# Reading a minibinder's interface with ComFB

A phenylalanine, flanked on its helix by a methionine and a tyrosine, is the most distinctive residue of this site on the competence protein ComFB from Pseudomonadota. The rest of the site is largely helical and rich in charged side chains.

Target sequence: MVFNFEQVHNYYERLVFEEVAGRARAHPSFTADMLADVACVALNRLPARYVRHDVDMMFYLTEQERQAIELSLEEVLQFAFGFVGARAAKQVA

Starting minibinder, 86 residues: GREAVARKIEGTQQTARERHRGLVAEAARTGDPEVKEAVRRFERYLVHLARLEAELAAIEPGPEADKKIRVVERYANALSPDIARQ

Predicted structure:
Amino acid sequence: MVFNFEQVHNYYERLVFEEVAGRARAHPSFTADMLADVACVALNRLPARYVRHDVDMMFYLTEQERQAIELSLEEVLQFAFGFVGARAAKQVA
Amino acid sequence: GREAVARKIEGTQQTARERHRGLVAEAARTGDPEVKEAVRRFERYLVHLARLEAELAAIEPGPEADKKIRVVERYANALSPDIARQ
């Protein structure tokens, strides 16, 4: 019996990765490992939404649902950068 | 900016149309159900890309325009690997 789970992923992964990458310029002291930690913190605060293809969710979202997701993304990313940054600052001090 | 995001969407649309066209021809030659499923999947990608393009065009100038454009960009960037990979 052969299983293929390579397609299974959290819908929010690429959205979070893109947003973390886009904000990285505003956080030049963050290392690559810290940025990966930011993505982890953000993803752990978003609802779990697993799909095989992104279109399986994107196609069915209403505009209102997408706007709610964007507000949540903003909140979790602000929290995640703050959390990881504060942790790093305490380790230096 | 808006123009760079429009070019990204247009490039992604071109790739999706090329892949869709090839898949349609393959489905016609082979009748392969996996290829037929890929045809339908790429049709849905094209619908979503058209929606992103329309959303970008509908963004009015103003204090929130750059933020809305970045949201469209994020969705276009996230979708591109699926289209190129398939």
């Amino acid at each position: 019996m052969v299983f293929n789970f390579e397609q299974v992923h959290n819908y929010y992964e690429r959205l979070v990765f893109e947003e973390v990458a886009g904000r990285a310029r505003a956080h030049p002291s963050f290392t690559a490992d810290m940025l990966a930690d930011v993505a982890c913190v953000a993803l752990n605060r978003l609802p779990a939404r697993y799909v095989r293809h992104d279109v399986d969710m994107m196609f069915y979202l209403t505009e209102q649902e997408r706007q709610a997701i964007e507000l949540s993304l903003e909140e979790v990313l602000q929290f995640a950068f703050g959390f990881v940054g504060a942790r790093a600052a305490k380790q230096v001090a | 900016g808006r123009e760079a995001v429009a070019r990204k969407i247009e490039g992604t649309q071109q790739t999706a149309r090329e892949r869709h066209r090839g898949l349609v021809a393959e489905a016609a030659r082979t009748g392969d159900p996996e290829v037929k499923e890929a045809v339908r999947r790429f049709e849905r990608y094209l619908v979503h890309l058209a929606r992103l393009e329309a959303e970008l065009a509908a963004i009015e100038p103003g204090p929130e325009a750059d933020k809305k454009i970045r949201v469209v960009e994020r969705y276009a960037n996230a979708l591109s690997p699926d289209i190129a990979r398939q």

Every structure and every change in binding described here comes from computation, not from experiment. Each round makes one mutation in the best design so far and compares the variant with that design.

## Round 1: Arg74 to Met

After the Arg74 to Met mutation in binder helix 3, does predicted binding to the target go down?

Prediction: Yes, it goes down. Methionine keeps a long side chain but removes the positive charge. Neither design can be placed reliably on the target, so contacts cannot explain the drop. The starting design stays.

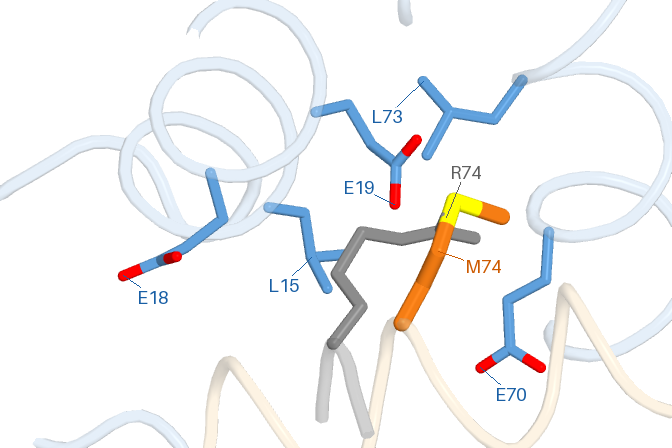
Arg74 to Met, with the old side chain in gray, the new one in orange, and target Leu15, Glu18, Glu19, Glu70 and Leu73 in blue. Dashes in these pictures mark polar contacts in a single prediction; the discussion ignores those that don't recur across predictions.

## Round 2: Arg51 to Leu

Is the Arg51 to Leu variant, altered in binder helix 2, predicted to bind more strongly?

Prediction: No, it appears to bind more weakly. A charged side chain again becomes hydrophobic, but the binder's placement is uncertain before and after, leaving the cause open. Arg51 stays.

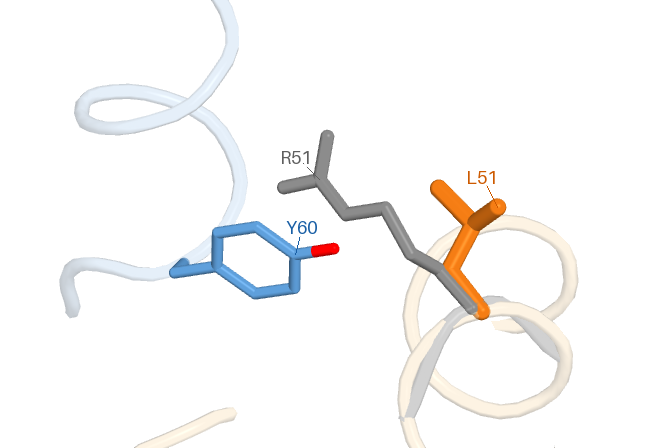
Arg51 to Leu with target Tyr60, the old binder superimposed on the new pose.

## Round 3: Pro81 to Tyr

Is Pro81 to Tyr, in binder helix 3, predicted to strengthen or weaken binding?

Prediction: It is predicted to strengthen it greatly. The previously uncertain complex takes on a defined arrangement, with Tyr81 lying against target Arg14. Proline lacks the backbone NH used in helical hydrogen bonds, so its removal may steady the helix, while an aromatic ring suits arginine's flat charged group. Either effect could contribute. This variant becomes the best design so far.

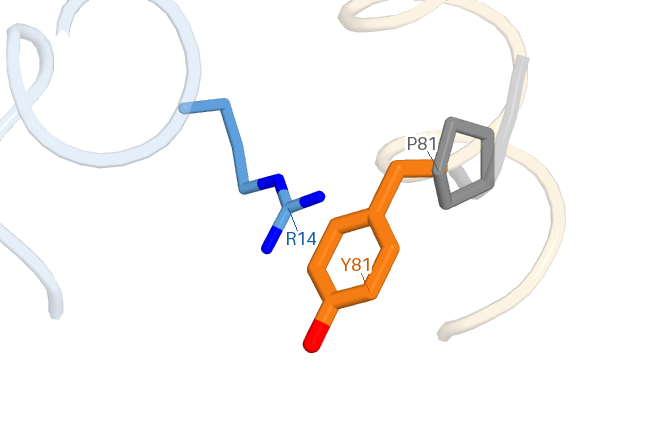
Pro81 to Tyr, shown with target Arg14.

## Round 4: Val71 to Met

Does Val71 to Met, in binder helix 3, weaken the modelled interaction?

Prediction: Yes, it weakens it. Valine and methionine both rest against target Glu70, so the longer side chain finds no new partner and the contacts do not explain the loss. Val71 stays.

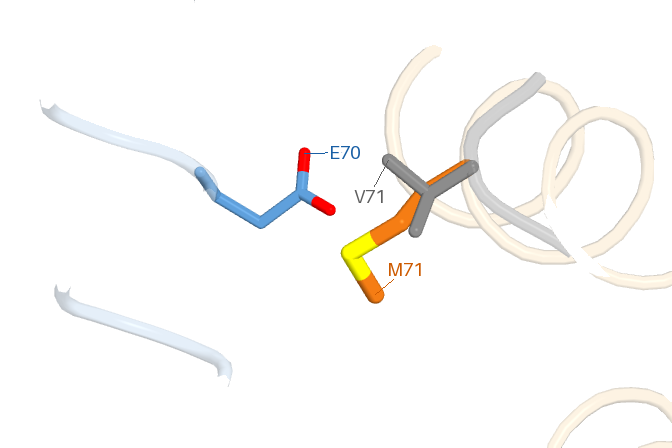
Val71 to Met, shown with target Glu70.

## Round 5: Arg44 to Lys

After the Arg44 to Lys mutation in binder helix 2, does computed binding fall?

Prediction: No, it stays about level. Arg44 forms a salt bridge with target Asp56 and leans on Phe59 and Tyr60. Lysine loses the bridge but still meets Phe59 and hydrogen-bonds to Tyr60. Elsewhere, binder Arg41 gains a hydrogen bond to target His53, while binder Leu79 leaves target Val55. These changes may offset one another. The mutation is not kept.

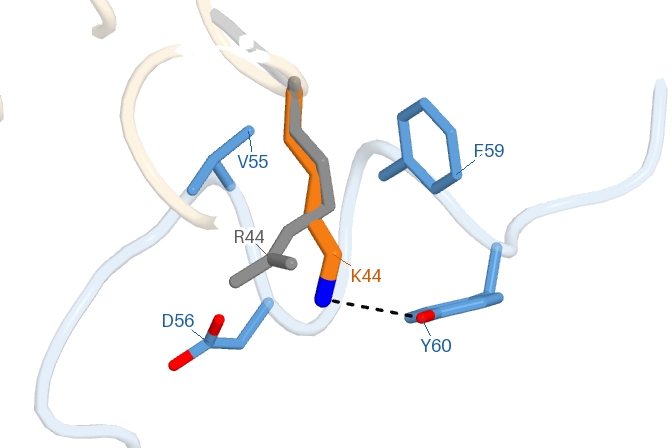
Arg44 to Lys, with target Val55, Asp56, Phe59 and Tyr60.

## Round 6: Asp82 to Gln

Is the Asp82 to Gln variant, altered in binder helix 3, predicted to bind more strongly?

Prediction: No, it appears to bind far more weakly. Asp82 sits against target His53 and Asp54 and hydrogen-bonds to the backbone of Asp54 and Val55. With glutamine, the binder has no dependable placement. A short carboxylate probably fits these backbone groups better than a longer, neutral amide. Asp82 stays.

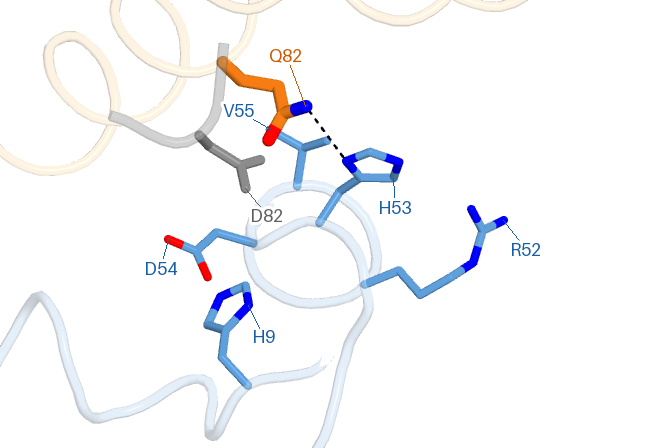
Asp82 to Gln, with target His9, Arg52, His53, Asp54 and Val55.

## Round 7: Asp82 to Arg

Is Asp82 to Arg, at the same binder position, predicted to strengthen or weaken binding?

Prediction: It is predicted to weaken it severely. Asp82 lies near the like charge of target Asp54, so a positive residue might seem attractive. Yet arginine's side chain cannot accept hydrogen bonds from the backbone, and the complex again becomes uncertain. Both substitutions suggest that those bonds outweigh any repulsion. Asp82 is retained.

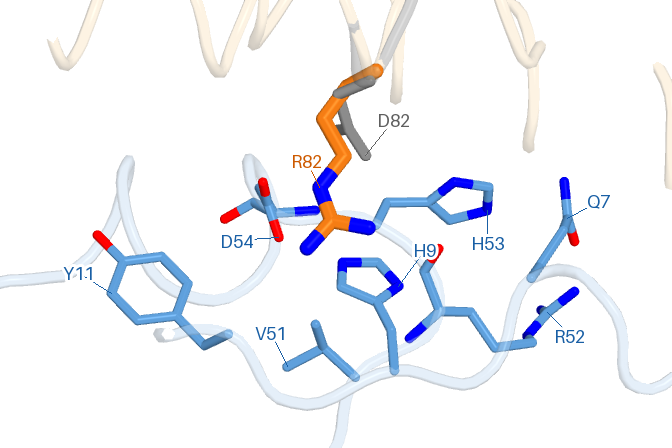
Asp82 to Arg, superimposed on the earlier design's pose, with target residues including His9, Tyr11, His53 and Asp54.

## Round 8: Arg85 to Tyr

Does Arg85 to Tyr, at the end of binder helix 3, weaken the predicted interaction?

Prediction: Yes, it weakens it sharply. Arg85 lies against target His9 and hydrogen-bonds to it, whereas the tyrosine variant cannot be positioned with confidence. A rigid ring may be unable to reproduce arginine's flexible reach to this loop. Arg85 stays.

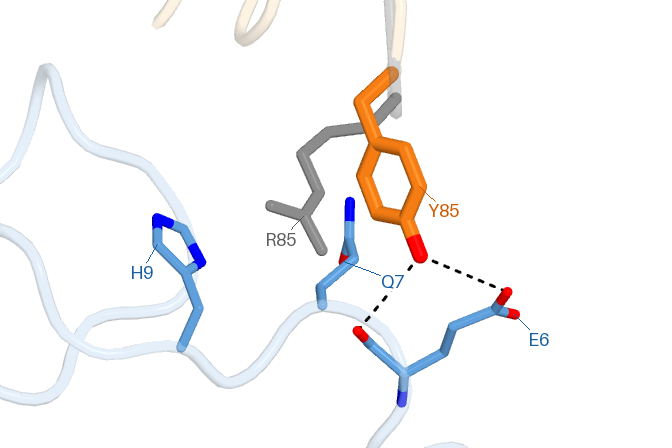
Arg85 to Tyr, with target Glu6, Gln7 and His9.

## Round 9: Leu79 to Lys

After the Leu79 to Lys mutation in binder helix 3, is binding expected to go down?

Prediction: Yes, it goes down. Leucine nestles against target Val55 and Met58, while lysine only grazes Asp54. Binder Arg44 and His48 pick up target Val55, but binder Arg44, Val47 and Tyr75 lose target Tyr60, Phe59 and Met58, respectively. A charge seems poorly suited to this hydrophobic patch. Leu79 stays.

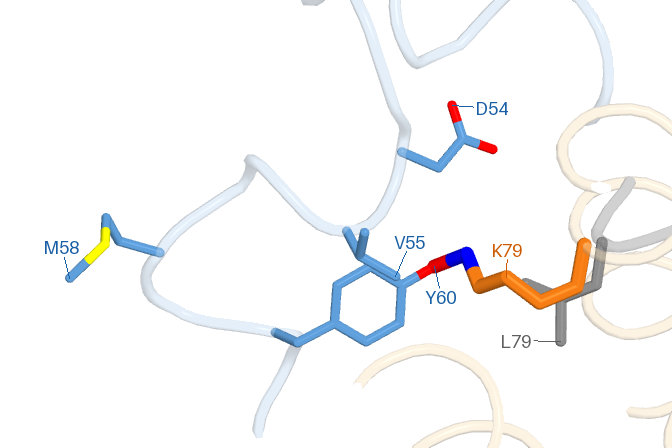
Leu79 to Lys, with target Asp54, Val55, Met58 and Tyr60.

## Round 10: Arg70 to Leu

Is the Arg70 to Leu variant, altered in binder helix 3, predicted to bind more tightly?

Prediction: No, it appears to bind more weakly. Arg70 makes a salt bridge with target Glu19, and leucine finds no lasting partner. Binder Arg44 also loses target Tyr60, and binder Leu79 loses target Val55. The missing charge pair and the reduced packing may both matter. Arg70 stays.

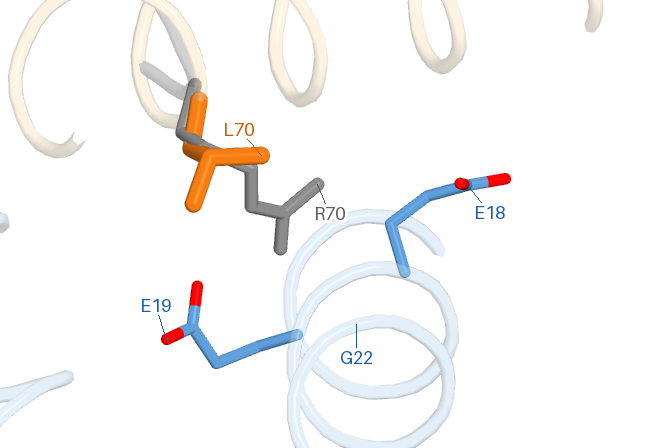
Arg70 to Leu, with target Glu18, Glu19 and Gly22.

## Round 11: Ala78 to Val

Is Ala78 to Val, in binder helix 3, predicted to strengthen or weaken binding?

Prediction: It is predicted to strengthen it. Alanine only brushes target Arg14, Leu15, Asp54 and Met58, whereas valine packs against them all. Its extra bulk probably fills space that alanine leaves open. Binder Arg41 also gains a hydrogen bond to target His53. Val78 joins Tyr81 in the best design so far.

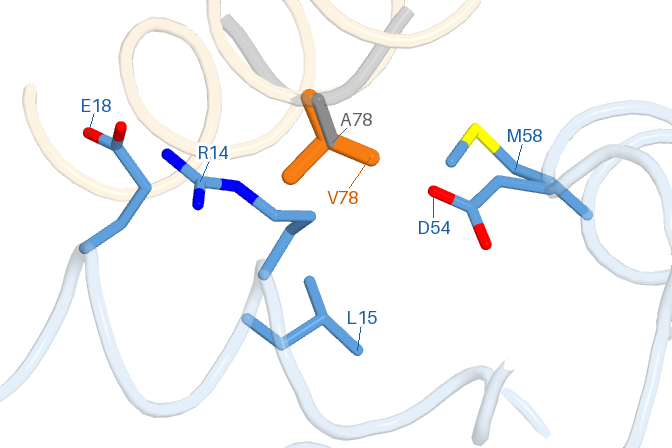
Ala78 to Val, with target Arg14, Leu15, Glu18, Asp54 and Met58.

## Round 12: Arg51 to Val

Does Arg51 to Val, in binder helix 2, weaken the computed interaction?

Prediction: No, it is essentially unaffected. Arginine only skims target Phe59 here, and valine makes no consistent contact, so there may be little to lose. This does not explain leucine's poorer showing in the starting design, whose placement is uncertain. Arg51 stays.

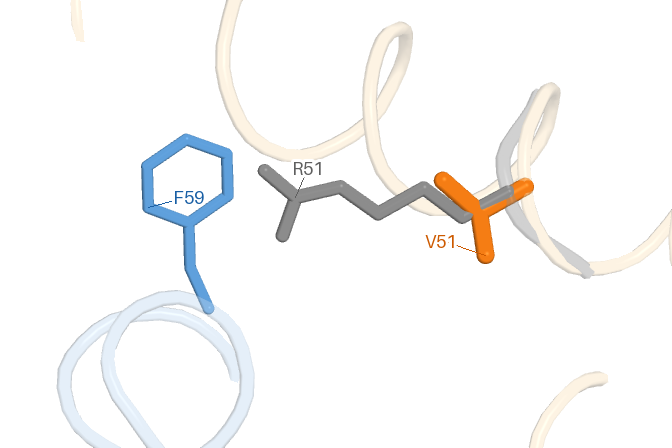
Arg51 to Val, shown with target Phe59.

## Round 13: Arg41 to Leu

After the Arg41 to Leu mutation in binder helix 2, does predicted binding drop?

Prediction: Yes, it drops. Arg41 hydrogen-bonds to target His53 and rests against both His53 and Val55. Leucine keeps only the packing with His53, and binder Arg44 loses target Tyr60. Arginine's length and polar tip may both be useful here, and it is retained.

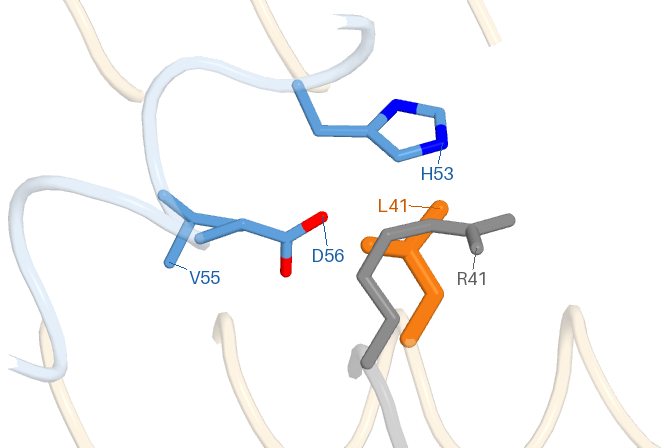
Arg41 to Leu, with target His53, Val55 and Asp56.

## Round 14: Asn77 to Tyr

Is the Asn77 to Tyr variant, altered in binder helix 3, predicted to bind more strongly?

Prediction: No, it appears comparable. Both side chains touch target Glu18, but only asparagine hydrogen-bonds to it. Either that bond is worth little or the ring's broader surface makes up for it. Asn77 stays.

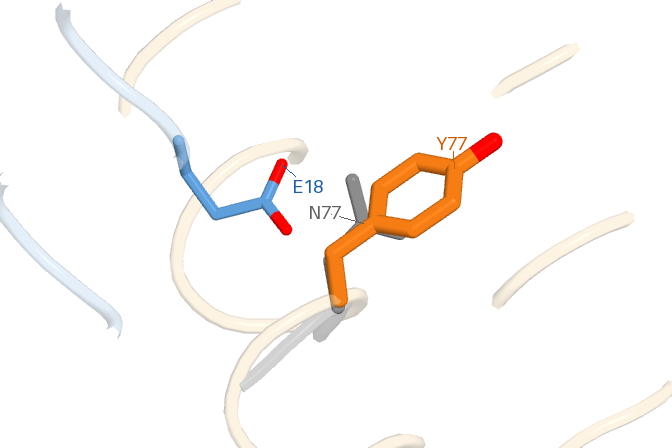
Asn77 to Tyr, shown with target Glu18.

## Round 15: His48 to Val

Is His48 to Val, in binder helix 2, predicted to strengthen or weaken binding?

Prediction: It is predicted to strengthen it. Histidine meets only target Met58, while valine meets both Met58 and Phe59, suggesting that a compact nonpolar side chain fits this patch better. Binder Arg51 gains a hydrogen bond to the backbone of target Phe59, and binder Tyr75 reaches target Arg66, although binder Arg41 loses its hydrogen bond to target His53. Val48 is carried forward.

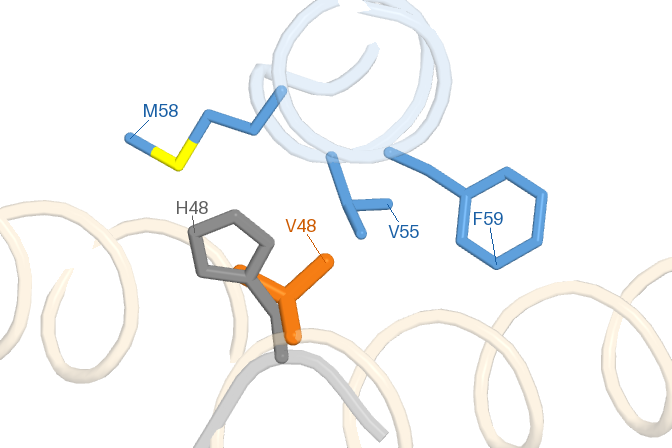
His48 to Val, with target Val55, Met58 and Phe59.

## Round 16: Arg74 to Gln

Does Arg74 to Gln, in binder helix 3, weaken the modelled interaction?

Prediction: No, it is essentially unchanged. Arg74 lies along target Leu15, Glu18 and Glu19 and forms salt bridges with Glu19 and Glu70. Glutamine touches Glu18 and hydrogen-bonds to Glu19, while binder Tyr75 loses its packing against target Glu70. A polar side chain may suffice here, which would also fit methionine's poorer result, though that comes from a different background. Arg74 stays.

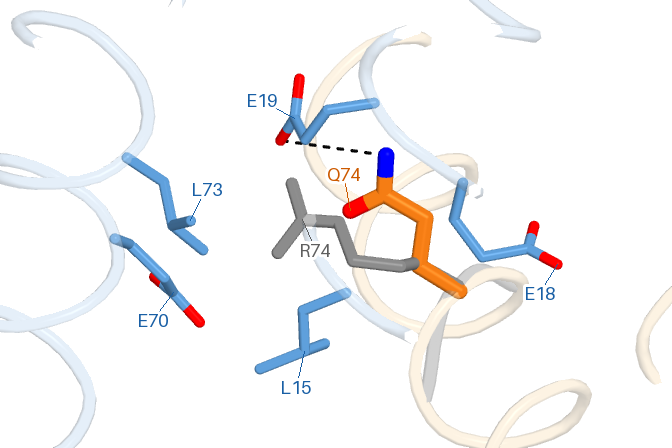
Arg74 to Gln, with target Leu15, Glu18, Glu19, Glu70 and Leu73.

## Round 17: Tyr45 to Phe

After the Tyr45 to Phe mutation in binder helix 2, does predicted binding go down?

Prediction: No, it stays about level. Either ring sits against target Val55, so the hydroxyl seems dispensable. Binder Val78 loses contact with target Met58 at no evident cost. The mutation is not kept.

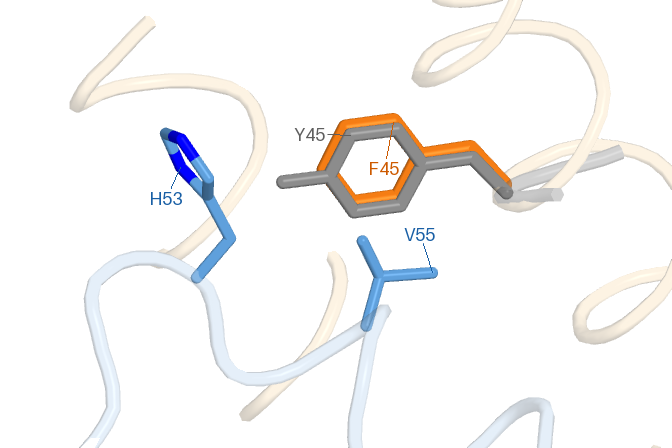
Tyr45 to Phe, with target His53 and Val55.

## The best design overall

The top-ranked variant combines His48 to Val, Ala78 to Val and Pro81 to Tyr. It is predicted to bind far better than the starting design, and its interface is modelled with confidence.

Final sequence: GREAVARKIEGTQQTARERHRGLVAEAARTGDPEVKEAVRRFERYLVVLARLEAELAAIEPGPEADKKIRVVERYANVLSYDIARQ

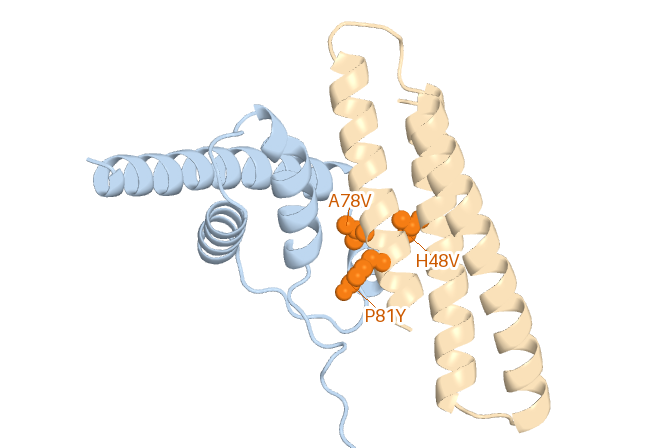
The whole final complex, with the target in pale blue, the binder in pale orange and the side chains that differ from the start as orange spheres.

## What ComFB wants from a binder

The predictions favor nonpolar side chains over target Leu15, Val55, Met58 and Phe59: valine at binder positions 48 and 78, leucine at 79, and either tyrosine or phenylalanine at 45. Binder Val47 and Tyr75 also cover this surface but are untested. At binder position 81, beside target Arg14, tyrosine is strongly favored over proline.

Around this core, they favor particular polar partners. The most sensitive are binder Asp82, which bonds to the backbone of target Asp54 and Val55, and binder Arg85, which meets target His9. Arginine is also preferred to leucine at binder positions 41 and 70, although Arg70's salt bridge is not seen in the final model. There is more latitude elsewhere in the binder, with Lys44, Val51, Gln74 and Tyr77 each tolerated where tried.

The predictions argue against proline at binder position 81, glutamine or arginine at 82, tyrosine at 85, lysine at 79 and methionine at 71. In the starting design, they also disfavor leucine at 51 and methionine at 74. Added hydrophobic surface is favored where it fits the target's nonpolar patch, and disfavored where it replaces the arginines facing target His9, Glu19 and His53.